# Tuning a nanobody against an Evtepia DNA metabolism protein

The target is a DNA metabolism protein from Evtepia, or possibly one domain of it.

Target sequence: MLYDGSFAGFLTCVGESFRQKVYPFYFLSPGVEQISLYPILETPTDQALAKSVYRSLEETVSSTFRRLITYSFLTCLPQRERTMFDLIYLAFHQALPQDLTDDRVLLLTRAIQHLTHEAHQLKGFVRFADYGGVLVGQIAPKNRVLPLLRPHFCQRLPEEAFLLHDKTHREGLFYADRKWKIRPVDHLDLDRPDQAELQCQALWRRFYQTIAIPARHNPKCRMSHMPKRYWDNLPEMQPDPMSTPQ

Starting nanobody: QVQLQESGGGLVQAGGSLRLSCTVSGRIDDDYALGWFRQAAGKGREFVAAMFLLLDLTYHTDSVKGRFTISKDSAKNTMYLQMNSLKPEDTAVYYCAHFKDPDAIKSGSDTINWGQGTQVTVSS

This is the structural model for those sequences.
């Protein structure tokens, strides 16, 4: 199945696979260098279906299982989507033990430990620099670490506007006014300071539009003096075990 | 270094129950596991159950599934093994274990930090 590389997109694939009664051989996403020898089923992200599957992971199986799936998606384990799908399939057909004893669960646990170790190391090594009133850091992790780094940097820099760019996955963690989003970031070249400031302005303008902040907030002119606001944040569908109320 | 102290072992009749405790001293990172292994007379140590602390993810070996339950009390820094429907073949020395590598439950590893052990004897 071909999907957009997001967690909601993956959960959509799960839901569509159950609706259509098909079992996918491979999961393909943007940036995966693979030509399929099988027919490609393009699966557009359906947010309503993804949310339904997300709830069912907990309600039908357990909160522990949903956390396992959520963390597993963040790992760099090759073909993790197939391993995750196999477990979801077994769980929804009541063929997975309630204590989750399965070799595939152990495989995912090892991958998750690799993810959490990488995130822990990066908490101490990320360097931010000021680009037009916004702190910008850039990383090239193996795992999708941004959701794990979010609580740490949001607590460390609560009054700042910052962007943490994951070059490997072309994603960015945007934070301002106690709100955050993880969004696609195409390319950001910090080695060209003149171009980097313009790129940051464009990214921040899109961030403010995404969270429905009025256009009167000009990122270049007043970023350091931006008022504290209550923004709509913390989508339940984001894979972030630290962001849920626990 | 993390230190482990087991308690709660003893003699029990078949079909009975016991609750083992493992009190942990020292700091434990959440990317570790706490678990139980056992060693019957004349046999090697075998895996019984573990909890990977990051997700509270539990594992049980097949022979104890549905009968034994691993849990923790973080306020008391204590892990438990509730053993129900005990059988004579459950007779062994039970060891609390602290480890990081999930593959340790399959192969054993020199990275496992062991407790002293507690004897469980199940009479027929």
């Amino acid at each position: 199945m071909l999907y957009d590389g997001s967690f909601a997109g993956f959960l959509t694939c799960v839901g569509e696979s159950f609706r259509q009664k098909v079992y996918p051989f491979y999961f393909l996403s943007p940036g995966v260098e693979q030509i399929s020898l099988y027919p490609i089923l393009e699966t557009p992200t359906d947010q309503a279906l993804a949310k339904s599957v997300y709830r069912s992971l907990e309600e039908t199986v357990s909160s522990t299982f949903r956390r396992l799936i959520t963390y597993s998606f963040l790992t760099c384990l090759p073909q993790r989507e197939r391993t995750m799908f196999d477990l979801i399939y077994l769980a929804f057909h009541q063929a997975l033990p309630q204590d989750l004893t399965d070799d595939r669960v152990l495989l995912l646990t090892r991958a998750i430990q690799h993810l959490t170790h990488e995130a822990h190391q990066l908490k101490g090594f990320v360097r931010f620099a000021d680009y037009g009133g916004v702190l910008v850091g850039q990383i090239a992790p193996k795992n999708r670490v941004l959701p794990l780094l979010r609580p740490h940097f949001c607590q460390r820099l609560p009054e700042e506007a910052f962007l943490l760019h994951d070059k490997t996955h072309r994603e960015g963690l945007f934070y301002a006014d106690r709100k955050w989003k993880i969004r696609p970031v195409d390319h950001l070249d910090l080695d060209r300071p003149d171009q980097a400031e313009l790129q940051c302005q464009a990214l921040w303008r899109r961030f403010y539009q995404t969270i429905a902040i009025p256009a009167r907030h000009n990122p270049k002119c007043r970023m350091s003096h931006m008022p504290k606001r209550y923004w709509d944040n913390l989508p339940e569908m984001q894979p972030d075990p630290m962001s849920t109320p626990q | 270094q993390v230190q482990l102290q087991e308690s709660g072992g003893g003699l029990v009749q078949a079909g009975g129950s016991l609750r083992l405790s493992c009190t942990v001293s020292g700091r434990i990172d959440d990317d570790y596991a706490l678990g139980w292994f056992r060693q019957a007379a004349g046999k090697g140590r075998e895996f019984v159950a573990a909890m990977f602390l990051l997700l509270d993810l539990t594992y049980h070996t097949d022979s104890v599934k549905g009968r034994f339950t691993i849990s923790k009390d973080s306020a008391k820094n204590t892990m438990y093994l509730q053993m129900n429907s005990l059988k004579p073949e459950d007779t062994a020395v039970y060891y609390c274990a602290h480890f990081k590598d999930p593959d340790a439950i399959k192969s054993g590893s020199d990275t496992i930090n062991w407790g002293q052990g507690t004897q469980v004897t199940v009479s027929s």

The site centres on two helical stretches of the target, T64 to Y71 and D103 to H120, and the loop leading into the second. Numbering runs sequentially along each chain, without an antibody scheme.

Every structure and binding outcome here is predicted by computer, not measured. Each design modifies the best one so far, called the reference, and is compared with it.

## 1. P102->A

Problem: Binder P102, in CDR3, rests against target T109, R110 and Q113. What does P102->A do?

Solution: Computed binding goes up, and this becomes the reference. Alanine keeps only the R110 packing, while binder L54 gains target Y71. Removing the rigid ring may let the loops settle better.

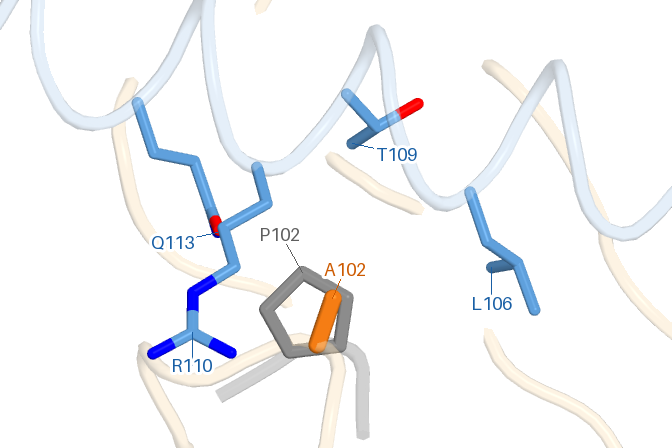
P102->A beside target L106, T109, R110 and Q113, with the old side chain gray, the new one orange and target residues blue. Here and below, any dashes link polar atoms that lie close in one sampled model; the description keeps to bonds found in a majority of the models.

## 2. A33->D

Problem: Binder A33, in CDR1, has no consistent target contact. How does A33->D fare?

Solution: Computed binding goes down sharply, leaving no reliable bound structure. The position may lack the room or water that a charged group needs.

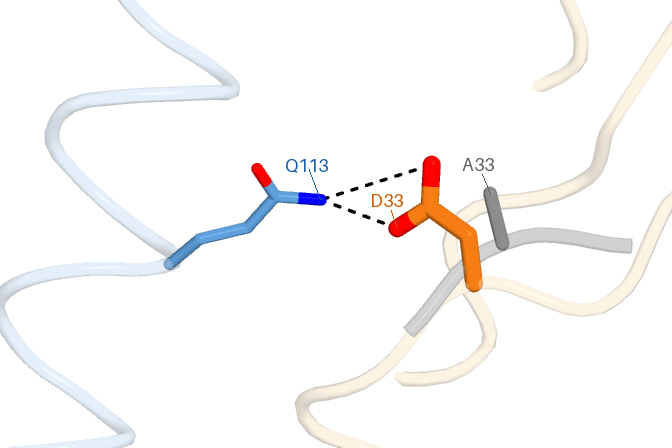
A33->D near target Q113.

## 3. L53->P and I112->D

Problem: Neither L53 in CDR2 nor the binder's own I112 in CDR3 steadily touches the target. What follows from L53->P with I112->D?

Solution: Computed binding falls steeply, and the nanobody cannot be placed with confidence. Replacing a hydrophobic residue with a charge could unsettle CDR3, but this design does not separate the substitutions.

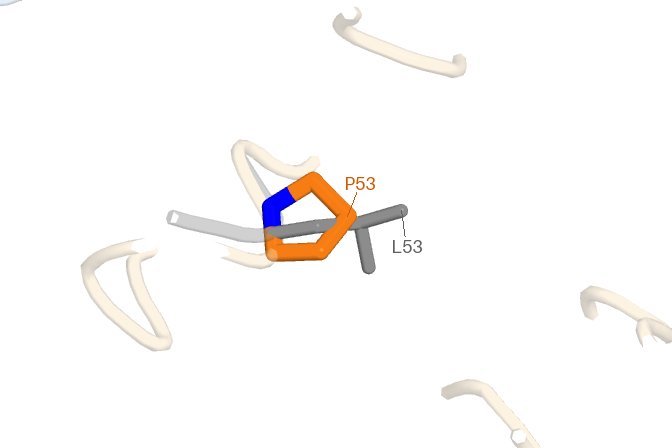
L53->P, with no target residue close enough to draw.

## 4. A33->D and L53->P

Problem: Binder A33 and L53 both lack stable target contacts. What if A33->D and L53->P are combined?

Solution: Computed binding goes far down, with no dependable pose. A33->D did that alone, so the proline need not be responsible.

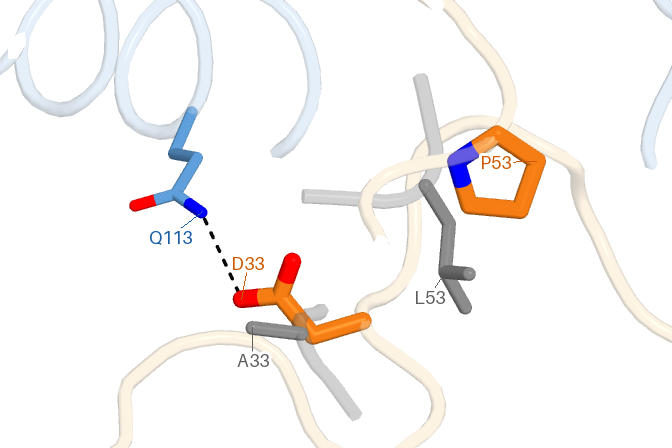
A33->D and L53->P with target Q113.

## 5. L55->I and F99->V

Problem: Binder L55, in CDR2, lies against target R67, L68 and Y71, while F99 in CDR3 has no steady partner. What do L55->I and F99->V do?

Solution: Computed binding drops heavily, and no convincing complex emerges. Isoleucine branches closer to the backbone, and valine removes a ring that may support CDR3. Either could matter.

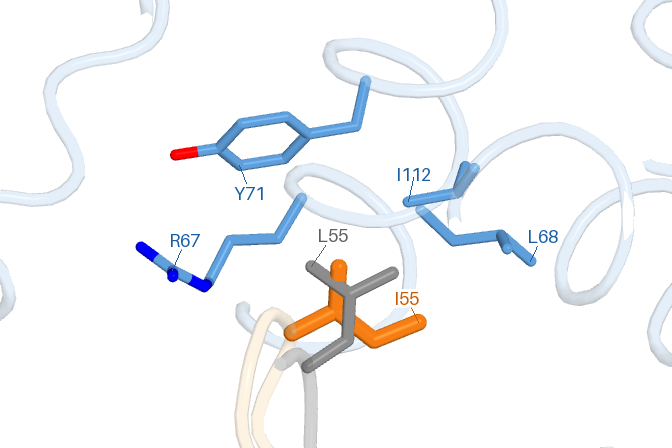
L55->I among target R67, L68, Y71 and I112.

## 6. L53->P and D103->L

Problem: Binder D103, in CDR3, forms a salt bridge with target R110, while L53 makes no lasting contact. How do L53->P and D103->L fare?

Solution: Computed binding goes up, and both are carried forward. L103 packs against target L106 and R110, suggesting that nonpolar contact can repay the lost bridge.

P53 still has no steady partner but may shape CDR2: binder L55 gains target T109 and I112, and binder D56 gains a backbone hydrogen bond to target T64. Neither substitution can take sole credit.

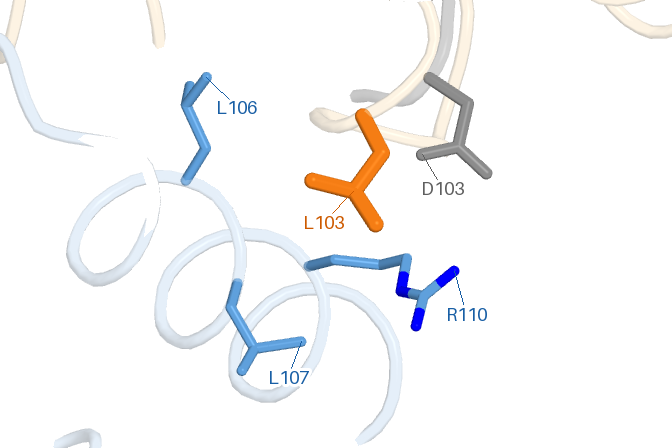
D103->L beside target L106, L107 and R110.

## 7. D56->E and I105->V

Problem: Binder D56, in CDR2, has that bond to T64, and I105 in CDR3 touches target L106. What comes of D56->E with I105->V?

Solution: Computed binding goes down. E56 trades the T64 bond for a salt bridge to target R67, and V105 still touches L106. Binder Y59 loses a hydrogen bond to the backbone of target D102. The new charge pair apparently cannot cover the losses.

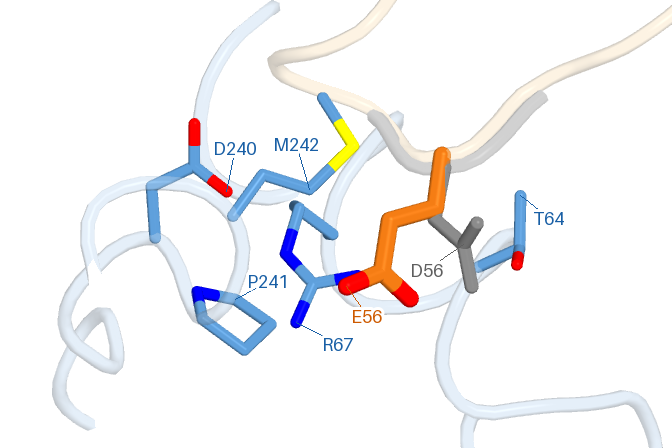
D56->E with target T64, R67, D240, P241 and M242.

## 8. D56->G and K100->I

Problem: Binder D56 bonds to target T64, while K100 in CDR3 grazes target Q113 and H117. What about D56->G plus K100->I?

Solution: The pair sends computed binding down. I100 makes a backbone hydrogen bond to Q113, but G56 has no regular contact, and binder Y59 again loses target D102. These losses may outweigh the gain.

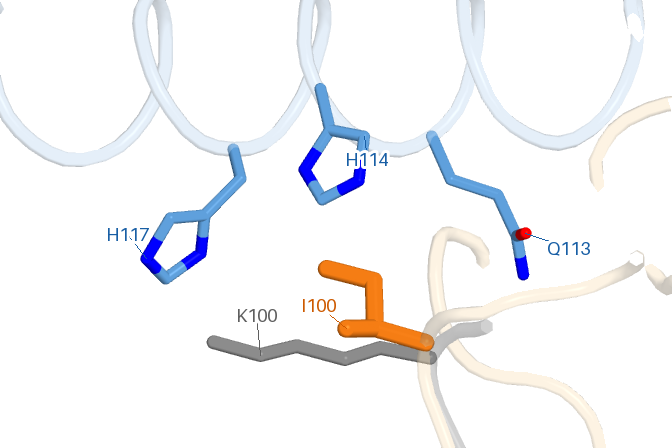
K100->I near target Q113, H114 and H117.

## 9. D56->G

Problem: Binder D56 holds target T64 through a backbone hydrogen bond. What does D56->G do alone?

Solution: Computed binding goes down. Glycine only brushes T64, binder L55 loses target T109, and binder Y59 loses target D102. Glycine's flexibility probably loosens CDR2, so even a backbone contact can depend on the side chain.

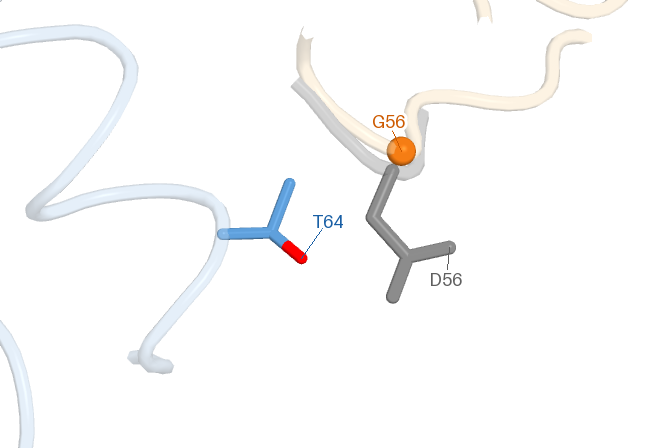
D56->G beside target T64.

## 10. L103->S

Problem: Binder L103 leans on target L106 and R110. What is the effect of L103->S?

Solution: Computed binding goes down a long way, with no trustworthy pose. Small, polar serine presumably cannot cover the target's leucine and the nonpolar stem of its arginine.

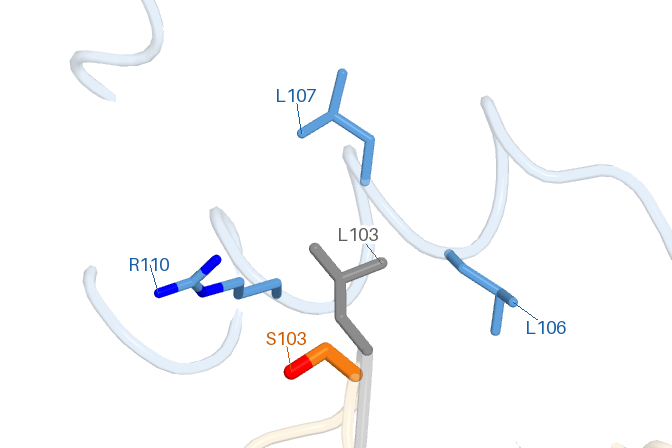
L103->S beside target L106, L107 and R110.

## 11. F52->L and L55->I

Problem: In CDR2, binder F52 touches target T109, and L55 touches target R67, L68, Y71, T109 and I112. What happens with F52->L and L55->I?

Solution: Computed binding goes up greatly, giving a new reference in a shifted pose. L52 now meets target Q113, and I55 meets Y71 and T116. Binder L57 takes over R67 and L68, and framework F47 reaches target L100.

Binder D31 and D56 lose their backbone bonds to Q113 and T64, and binder L54 leaves Y71. The reshaped hydrophobic side chains may allow a better overall fit, though their separate roles are unknown. L55->I also appeared in design 5, so its surroundings seem to matter.

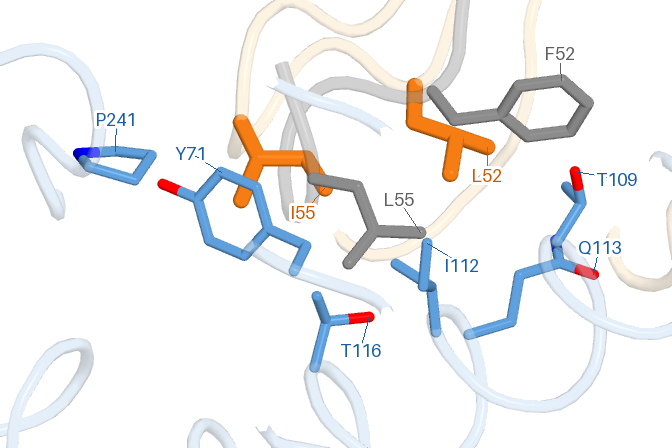
F52->L and L55->I, with the old binder laid onto the new pose, near target Y71, T109, I112, Q113, T116 and P241.

## 12. D56->G and F99->V

Problem: Binder D56 now only skims target R67, and F99 has no firm contact. How do D56->G and F99->V fare together?

Solution: Computed binding goes down steeply as the pose moves. G56 skims R67 and V99 grazes target Q113. Binder L52, L57 and L103 gain packing, but I55 loses target T116 and binder T58 loses its hydrogen bonds to target T64. Both designs containing F99->V fare badly, hinting at a structural role for the ring, although it is never changed alone.

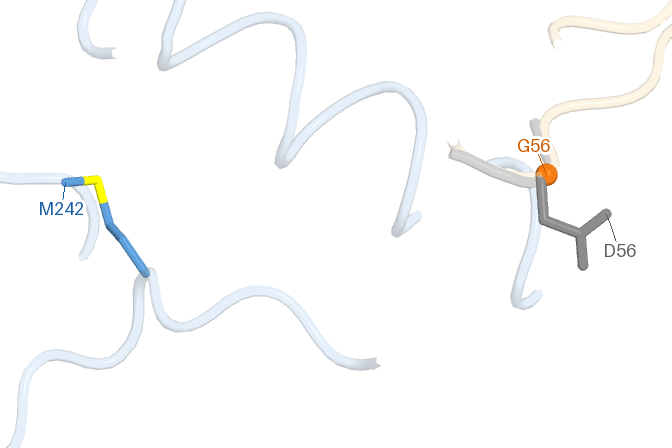
D56->G near target M242.

## 13. K100->I

Problem: Binder K100 now makes a backbone hydrogen bond to target Q113. What does K100->I do alone?

Solution: Down goes computed binding, by a wide margin. The Q113 bond survives, and binder D30, L54 and L103 gain packing. However, binder T58 loses backbone bonds to target T64 and Q98, as does binder H60 to Q98. The substitution may tilt the nanobody away from that edge of the site.

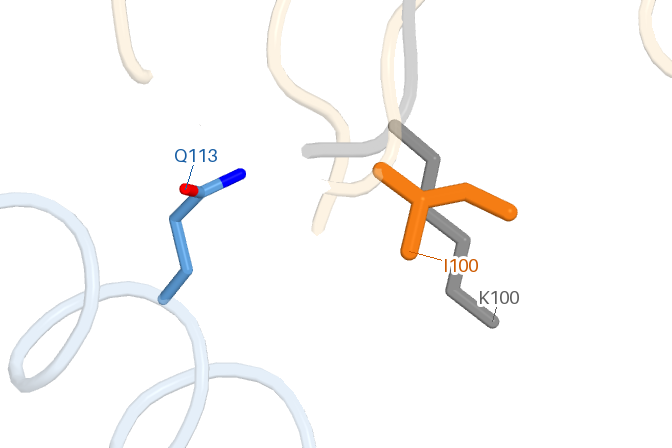
K100->I beside target Q113.

## 14. A33->D

Problem: Binder A33 now lightly touches target Q113. How does A33->D fare in this setting?

Solution: Computed binding goes down sharply, and no credible pose remains. As in design 2, the position seems unable to house aspartate.

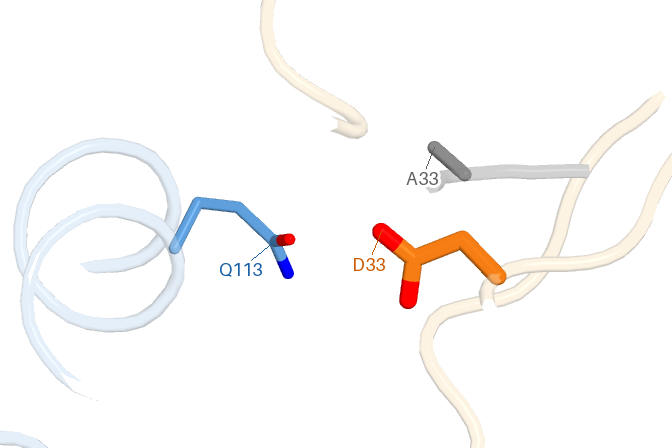
A33->D beside target Q113.

## What this target wants

Design 11 is the best overall, with predicted binding far above the start and a confidently modelled interface. It carries F52->L, L53->P, L55->I, P102->A and D103->L.

Final sequence: QVQLQESGGGLVQAGGSLRLSCTVSGRIDDDYALGWFRQAAGKGREFVAAMLPLIDLTYHTDSVKGRFTISKDSAKNTMYLQMNSLKPEDTAVYYCAHFKDALAIKSGSDTINWGQGTQVTVSS

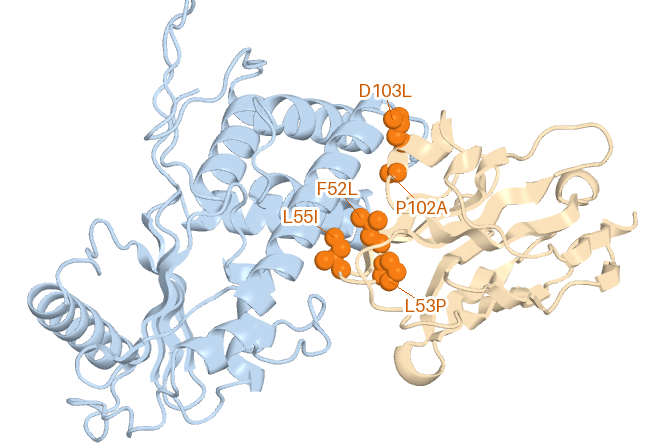
The final complex, with the target pale blue, the binder pale orange and side chains that differ from the start as orange spheres.

The predictions favor aliphatic side chains against the target's helices: binder L52 on Q113, I55 on Y71 and T116, L57 on R67 and L68, and L103 on R110. Binder F47, Y59 and I105 form a hydrophobic cluster around target L100. At binder position 102, small alanine is preferred to proline.

Polar contacts complete the modelled interface. Binder T58 and H60 hydrogen-bond to target Q98, with T58 also holding T64. Binder K100 and A102 make backbone bonds to target Q113, while binder D101 and K106 form salt bridges with target R110 and D103, respectively.

In the binder, the predictions favor keeping K100, D56 and, less certainly, F99, and avoiding aspartate at 33 and serine at 103. They also weigh against extra packing that costs the hydrogen bonds around T58.